# Shaping a nanobody around a phenylalanine

A phenylalanine juts from a beta strand in a chromosome organization and biogenesis-related protein of *Trichosporon asahii* var. *asahii*. Our nanobody approaches it with all three binding loops, CDR1 to CDR3. Every structure and binding effect here is a computed estimate that experiments would have to confirm.

Target sequence: MADPSSSGSGPRQLPVNLFTRSDSYAIPQSTYFIPADWRRFQLSELINKVLGHGGDSGVAPVPFDFVVEGEVLRGSLENWVKRHRGDDEETAISIEYMQSVMPPTEAGRWEQEDWVSGISLQRKG

Starting nanobody: QVQLQESGGGLVQAGGSLRLSCAASGSTSSIKFMGWYRQAPGKEREFVATISSGGSTLYADSVKGRFTISRDNAKNTVYLQMNSLKPEDTAVYYCAVTLSLVWNVNGDPDYWGQGTQVTVSS

In silico complex, binder last:
């Protein structure tokens, strides 16, 4: 029925303002246009790229979580927009980011989890 | 390579309107954003408005509600309708194009036009 397997470049772009309360992970304030179907993983990759983490930099990527105007991001930005915004979405979306905390449910061992997978392999899309 | 040709600038009285146009040519299929920046004498160039290939728009606060950006994808042309013009809007207006899907609006676009002068008299 629908196109559930659309890639990260399928939906429209959304203007976002990214900020953090951590001085060590702060990036210059600006508005970014990003694909609407991005989730926590793609947003973490963006923040790490702006910070210069990963690649041949010698600094490992940091996993981040995101709070979109007071709500923890669980799915895509597009899903958040559908739930919280009307047809008039010309205003940039405020997104707070912070270093991820490991899930407390794994008693001494790691399991594949959405918010932990910023470090582990995860299927895109 | 993308070439940009601006038109529509001029002299107008405060409260008046102008419509700027910018036609893109060359490798236009890779264009993700088309937009406008402006630079007044003695000031830094500032963002005015942008529109993505998918129709998403963003405006600087100083022009929101007065300026409207639109795009004709068949002609690879972007328009800036400027209403309720103020003397503070006086500047050289530059068309700009960005090829990247992820874009910081305060960063540099990939291609610039030569600029068109807009002068708003009081």
């Amino acid at each position: 029925m629908a196109d559930p397997s659309s890639s990260g470049s399928g939906p429209r772009q959304l203007p976002v303002n990214l900020f953090t309360r951590s001085d060590s992970y702060a990036i210059p304030q600006s508005t970014y246009f990003i694909p609407a179907d991005w989730r926590r993983f793609q947003l973490s990759e963006l923040i790490n790229k702006v910070l210069g983490h990963g690649g041949d930099s010698g600094v490992a990527p940091v996993p981040f979580d995101f709070v979109v105007e007071g709500e923890v991001l669980r799915g895509s930005l597009e899903n958040w927009v559908k739930r919280h915004r009307g047809d008039d979405e010309e205003t940039a979306i405020s997104i707070e980011y912070m270093q991820s905390v490991m899930p407390p449910t794994e008693a001494g061992r790691w399991e594949q989890e959405d918010w932990v997978s910023g470090i582990s392999l995860q299927r895109k899309g | 390579q993308v070439q940009l040709q601006e038109s529509g600038g001029g002299l107008v009285q405060a409260g008046g309107s102008l419509r700027l146009s910018c036609a893109a040519s060359g490798s236009t299929s890779s264009i993700k954003f088309m937009g406008w920046y402006r630079q007044a004498p003695g000031k830094e160039r500032e963002f005015v408005a942008t529109i993505s290939s998918g129709g998403s728009t963003l405006y600087a606060d100083s022009v929101k509600g007065r300026f409207t950006i639109s795009r004709d994808n068949a002609k690879n042309t972007v328009y800036l309708q400027m209403n309720s013009l103020k003397p503070e809007d006086t500047a050289v207006y530059y068309c700009a194009v960005t090829l990247s899907l992820v874009w910081n609006v305060n960063g540099d676009p990939d291609y610039w036009g030569q600029g068109t002068q807009v002068t708003v008299s009081s």

Numbering runs sequentially along each chain, without an antibody scheme. That ring is target Phe33, initially surrounded by binder Phe33, Thr50, Ser56, Leu58 and Trp103. CDR3 runs alongside the target's strand, pairing backbones with Thr31 and Phe33. Each round edits the best design so far and is compared with it.

## The strand and its surroundings

Round 1: What happens when CDR3's asparagine 104 changes to proline and asparagine 106 to aspartate?

Result: The pair is computed to be unfavorable. Binder Asn104 hydrogen-bonds to target Ser30 and rests against Tyr32, while Asn106 only grazes Gln29 and Ser30. The variant has no reliable pose. Proline cannot make that side-chain bond, though either edit could be responsible.

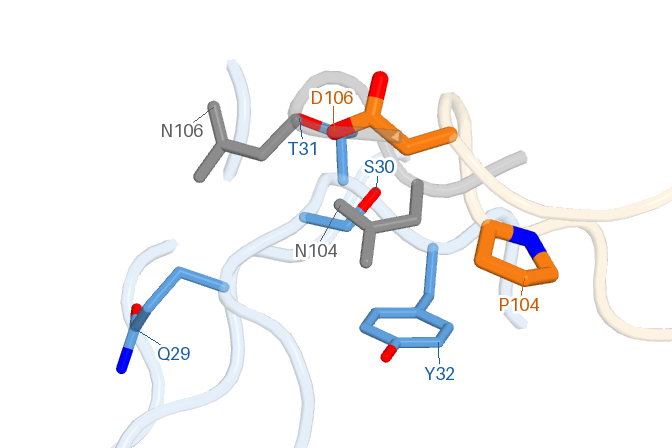
Asparagine 104 to proline and asparagine 106 to aspartate near target Ser30 and Tyr32, with old side chains gray, new ones orange and target residues blue. In every panel, a dashed line is a polar contact in that particular model; a bond that most other predictions lack is treated as absent in the text.

Round 2: How does phenylalanine 33 to leucine, in the binder's CDR1, fare?

Result: This edit is computed to be favorable and is kept. The old ring touches target Gln13 and Phe33; leucine touches only Phe33. The pose shifts, with binder Trp103 losing its packing against that ring and Leu101 gaining a backbone hydrogen bond to target Gln13. A smaller hydrophobic group may let the nanobody settle differently.

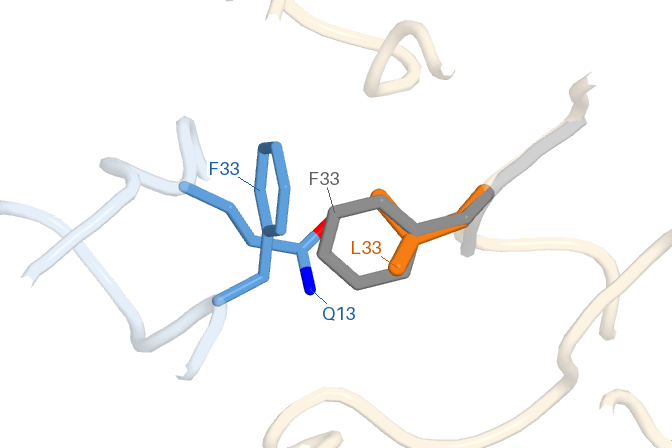
Phenylalanine 33 to leucine beside target Gln13 and Phe33, with the old binder overlaid on the new pose.

Round 3: What about serine 52 to asparagine in CDR2?

Result: It is computed to be strongly unfavorable. Binder Ser52 sits against target Gln13, and the variant cannot be placed with confidence. The longer amide may not fit there.

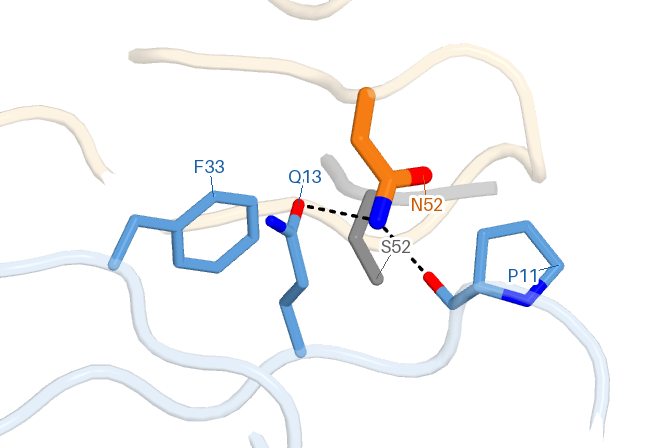
Serine 52 to asparagine near target Pro11, Gln13 and Phe33.

Round 4: What comes of leucine 33 to lysine, with tyrosine 59 to proline in CDR2?

Result: Together they are computed to be highly unfavorable. Binder Leu33 covers target Phe33, whereas Tyr59 has no steady contact. No dependable pose emerges. A charge against the ring could be costly, as could a proline distorting the binder's backbone.

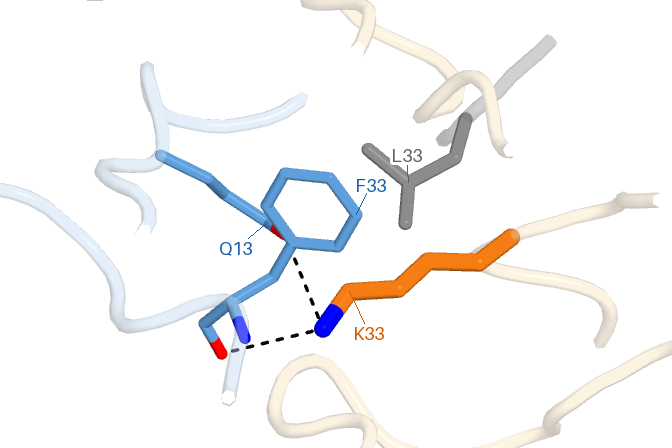
Leucine 33 to lysine beside target Gln13 and Phe33.

Round 5: How does CDR3 respond to asparagine 106 to serine?

Result: The change is computed to be very unfavorable. In the best design so far, Asn106 hydrogen-bonds to target Ser30. Serine leaves the pose uncertain, perhaps because it is too short to maintain that bond.

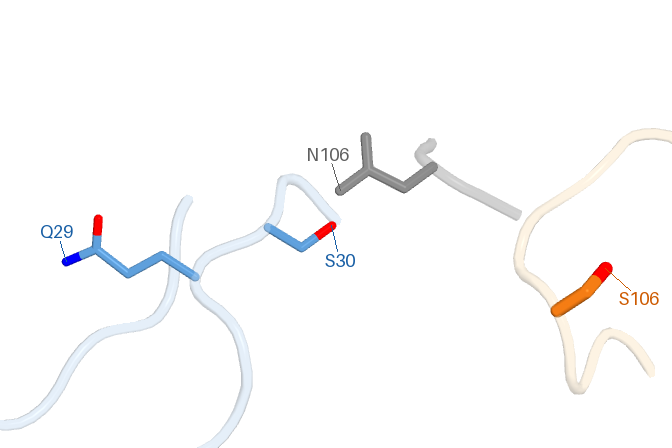
Asparagine 106 to serine near target Gln29 and Ser30, overlaid on the earlier pose.

Round 6: What follows from threonine 57 to asparagine in CDR2 plus asparagine 104 to serine?

Result: This combination is computed to be strongly unfavorable. Binder Thr57 only brushes target Pro15, Phe33 and Glu89, while Asn104 engages Ser30 and Tyr32. The variant finds no convincing pose. Shortening residue 104 is a plausible cause, but is not tested alone.

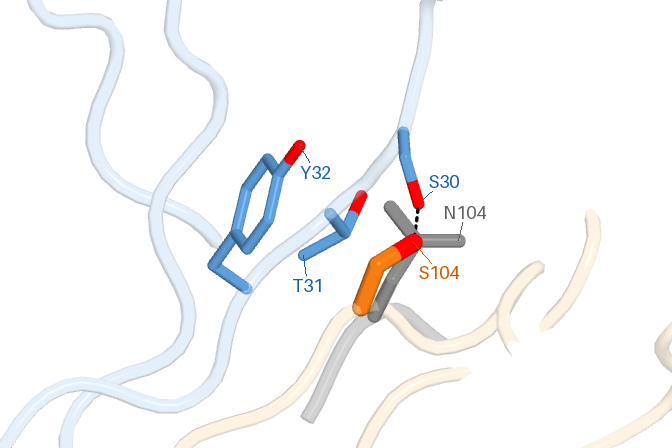
Asparagine 104 to serine beside target Ser30, Thr31 and Tyr32.

Round 7: What does leucine 58 to isoleucine do in CDR2?

Result: The swap is computed to be unfavorable. Binder Leu58 lies against target Thr31 and Phe33, and its isomer yields no trustworthy pose. Branching nearer the backbone may spoil the fit despite equal size.

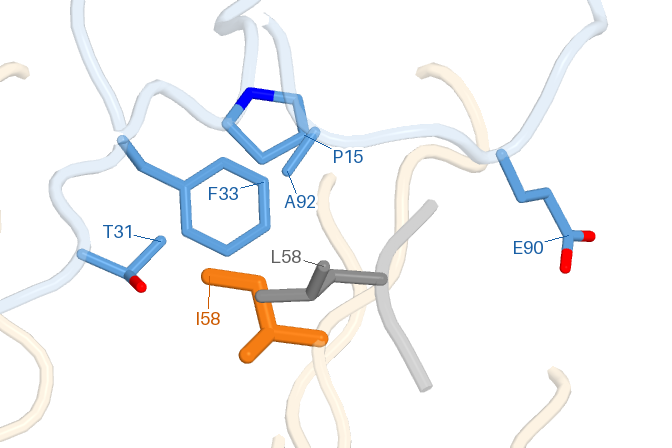
Leucine 58 to isoleucine near target Pro15, Thr31 and Phe33.

Round 8: And valine 105 to tyrosine in CDR3?

Result: Tyrosine is computed to be highly unfavorable. Binder Val105 pairs backbones with target Thr31 and nestles against Thr31 and Phe33. The variant's placement is unresolved; a large ring may crowd the paired strands.

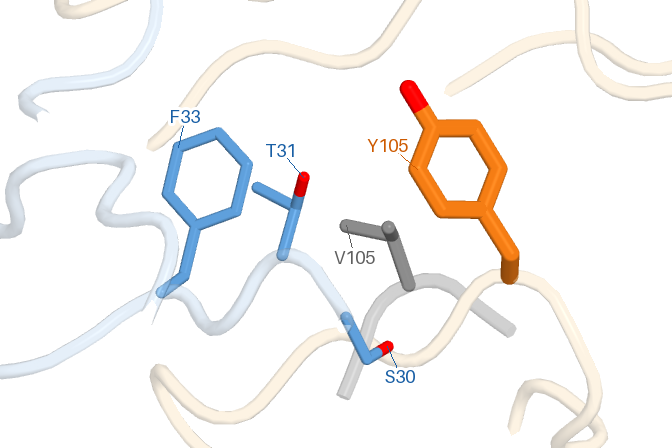
Valine 105 to tyrosine near target Ser30, Thr31 and Phe33, overlaid on the earlier pose.

## The proline-bearing loop and the rim

Round 9: How do serine 53 to asparagine in CDR2 and leucine 101 to isoleucine in CDR3 fare?

Result: They are computed to be unfavorable. Binder Ser53 skims the target between Gly8 and Gln13. Leu101 contacts target Pro11 and Pro35 and makes a backbone hydrogen bond to Gln13. With no reliable new pose, either added bulk or altered branching could be the cause.

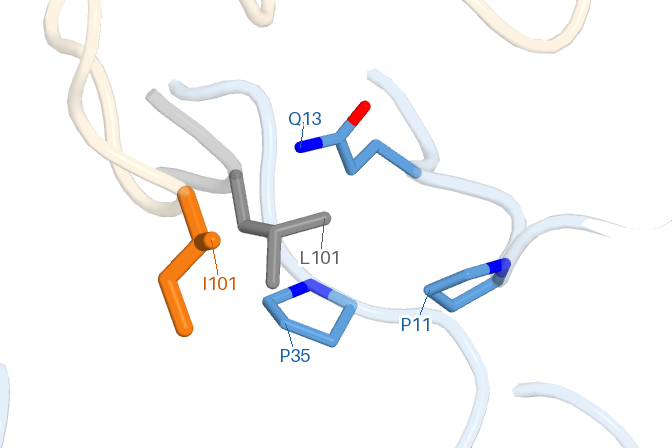
Leucine 101 to isoleucine among target Pro11, Gln13 and Pro35.

Round 10: What happens with lysine 32 to histidine in CDR1, threonine 50 to tyrosine in CDR2 and tyrosine 59 to lysine?

Result: The trio is computed to be favorable and carries forward. Binder Lys32 hardly reaches target Gln13, whereas histidine rests on Pro11. Tyr50 contacts target Phe33, as threonine does. Lys59 forms a salt bridge with target Glu90, where tyrosine has no steady partner. Binder Asn104 and Asn106 also trade their Ser30 hydrogen bonds for bonds to Gln29. Ring packing and charge pairing may both help.

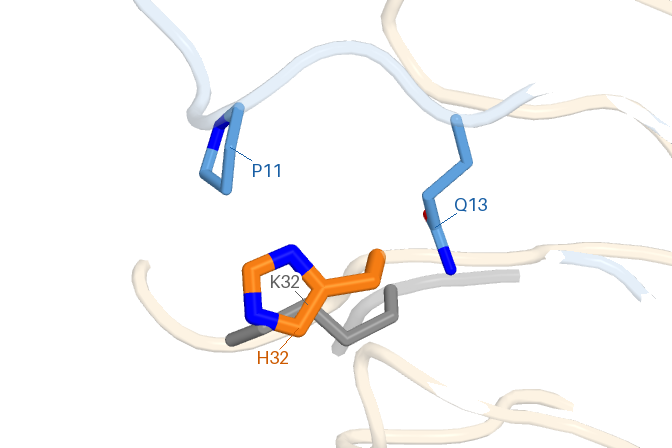
Lysine 32 to histidine beside target Pro11 and Gln13.

Round 11: What about serine 29 to glycine in CDR1 with asparagine 104 to aspartate?

Result: The pair is computed to be roughly neutral and is not kept. Binder position 29 has no steady contact either way. Asp104 bonds to target Ser30 instead of the Gln29 backbone and stays against Tyr32. Binder Asn106 also switches to Ser30, and Leu101 loses target Pro35. Aspartate's similar shape seems to let it stand in for asparagine.

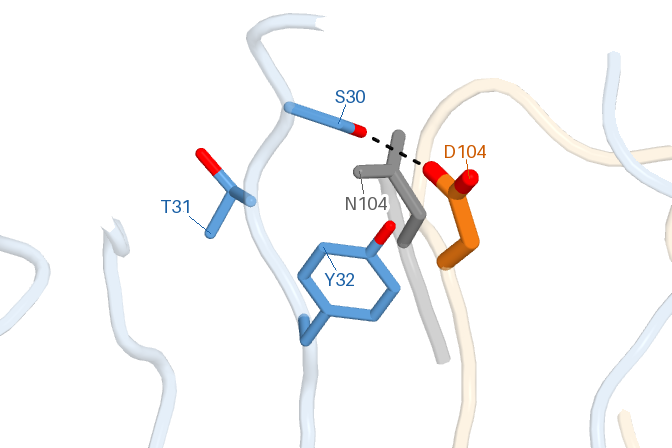
Asparagine 104 to aspartate near target Ser30 and Tyr32, with the old binder overlaid on the new pose.

## Around target Phe33 and along its flanks

Round 12: What is the effect of tyrosine 50 to asparagine?

Result: It is computed to make little difference, so tyrosine stays. Asparagine scarcely reaches target Phe33, which tyrosine presses against. Binder Trp103 regains that ring as Val105 loses it, and Ser52 picks up target Gln13. Such rearrangements may compensate, suggesting position 50 needs no aromatic group.

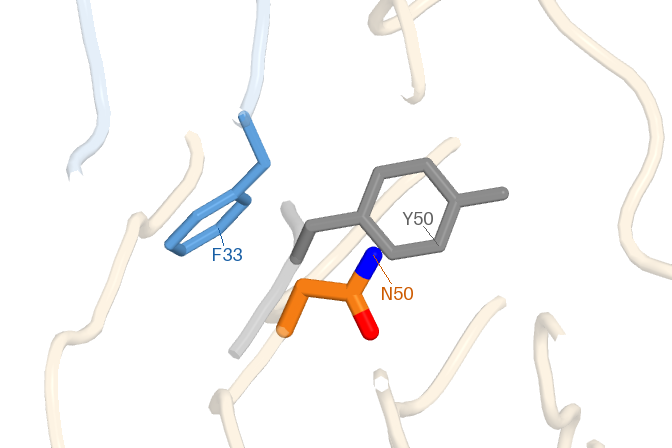
Tyrosine 50 to asparagine beside target Phe33.

Round 13: How does CDR3 take valine 102 to isoleucine with valine 105 to phenylalanine?

Result: These edits are computed to be very unfavorable. Binder Val102 touches target Trp38, and Val105 lies against Thr31 and Phe33. No credible pose results. The outcome echoes round 8, suggesting little room for a ring at 105, though isoleucine may contribute.

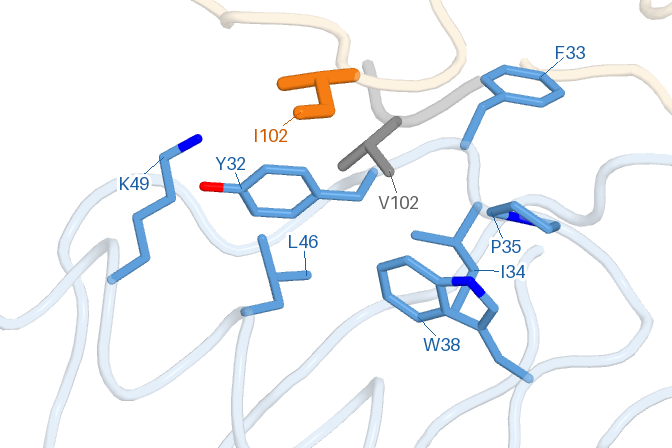
Valine 102 to isoleucine near target Ile34, Pro35 and Trp38, overlaid on the earlier pose.

Round 14: What comes of tyrosine 50 to threonine together with leucine 58 to tyrosine?

Result: The combination is computed to be favorable, and both edits stay. Thr50 retains contact with target Phe33. Binder Leu58 touches target Pro15 and Phe33, and tyrosine adds Thr31. Elsewhere, binder Ser52 and Ser56 gain target Gln13 and Val102 gains Ile34, while Leu33, Leu101 and Val105 each lose some packing. A flat ring may suit this patch, possibly helped by the smaller neighbor at 50.

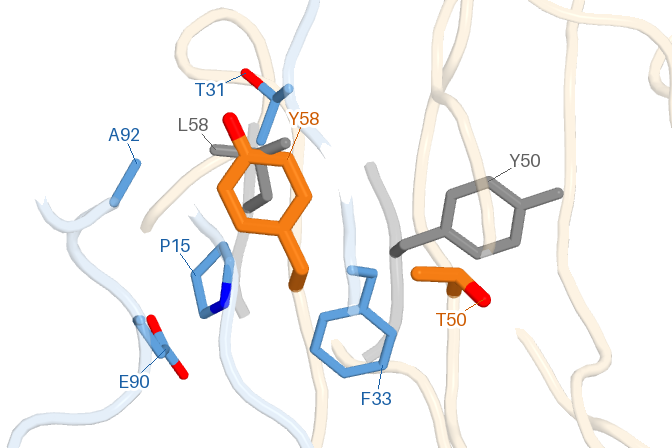
Leucine 58 to tyrosine and tyrosine 50 to threonine near target Pro15, Thr31 and Phe33.

Round 15: What happens with glycine 54 to proline in CDR2 and asparagine 104 to aspartate?

Result: This pair is computed to be favorable and is adopted. Glycine's backbone hydrogen bond with target Ser9 gives way to proline packing against Gly10 and Arg12. Binder His32 gains contact with target Gly10 and a hydrogen bond to Pro11's backbone, and Leu33 regains Gln13. Asp104 keeps the Ser30 and Tyr32 contacts that asparagine has at this stage. The new contacts point toward proline, which may stiffen CDR2, but it is not tested alone.

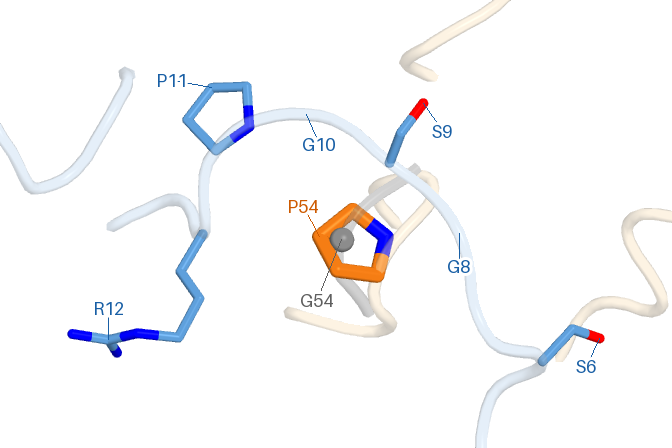
Glycine 54 to proline beside target Ser9, Gly10 and Arg12.

## What this target wants

The best design overall comes from round 15. It carries His32, Leu33, Pro54, Tyr58, Lys59 and Asp104, has a confidently modelled interface, and is computed to be far more favorable than the start.

Final nanobody: QVQLQESGGGLVQAGGSLRLSCAASGSTSSIHLMGWYRQAPGKEREFVATISSPGSTYKADSVKGRFTISRDNAKNTVYLQMNSLKPEDTAVYYCAVTLSLVWDVNGDPDYWGQGTQVTVSS

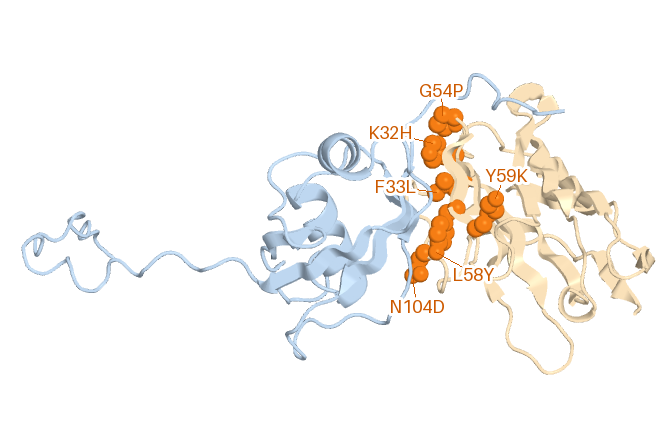
The final complex, with the target pale blue, the binder pale orange and side chains that differ from the start as orange spheres.

Around target Phe33, the predictions favor binder Leu33 and Tyr58, with a compact Thr50 at a fairly tolerant position. Against target Ser9 to Gln13, they favor His32, Pro54 and small serines at 52, 53 and 56. Lys59 arrives in a favorable group, but its salt bridge is not among the final contacts.

In CDR3, they favor preserving the backbone pairing through Trp103 and Val105, with hydrophobic Leu101 and Val102 against target Pro35 and Trp38. Near target Ser30, they favor asparagine or aspartate at 104 and asparagine at 106.

The predictions argue against asparagine at binder position 52, isoleucine at 58, aromatic rings at 105 and serine at 106. Lysine at 33, proline at 59, isoleucine at 101 or 102, and proline or serine at 104 also warrant caution, although each appears only alongside another edit.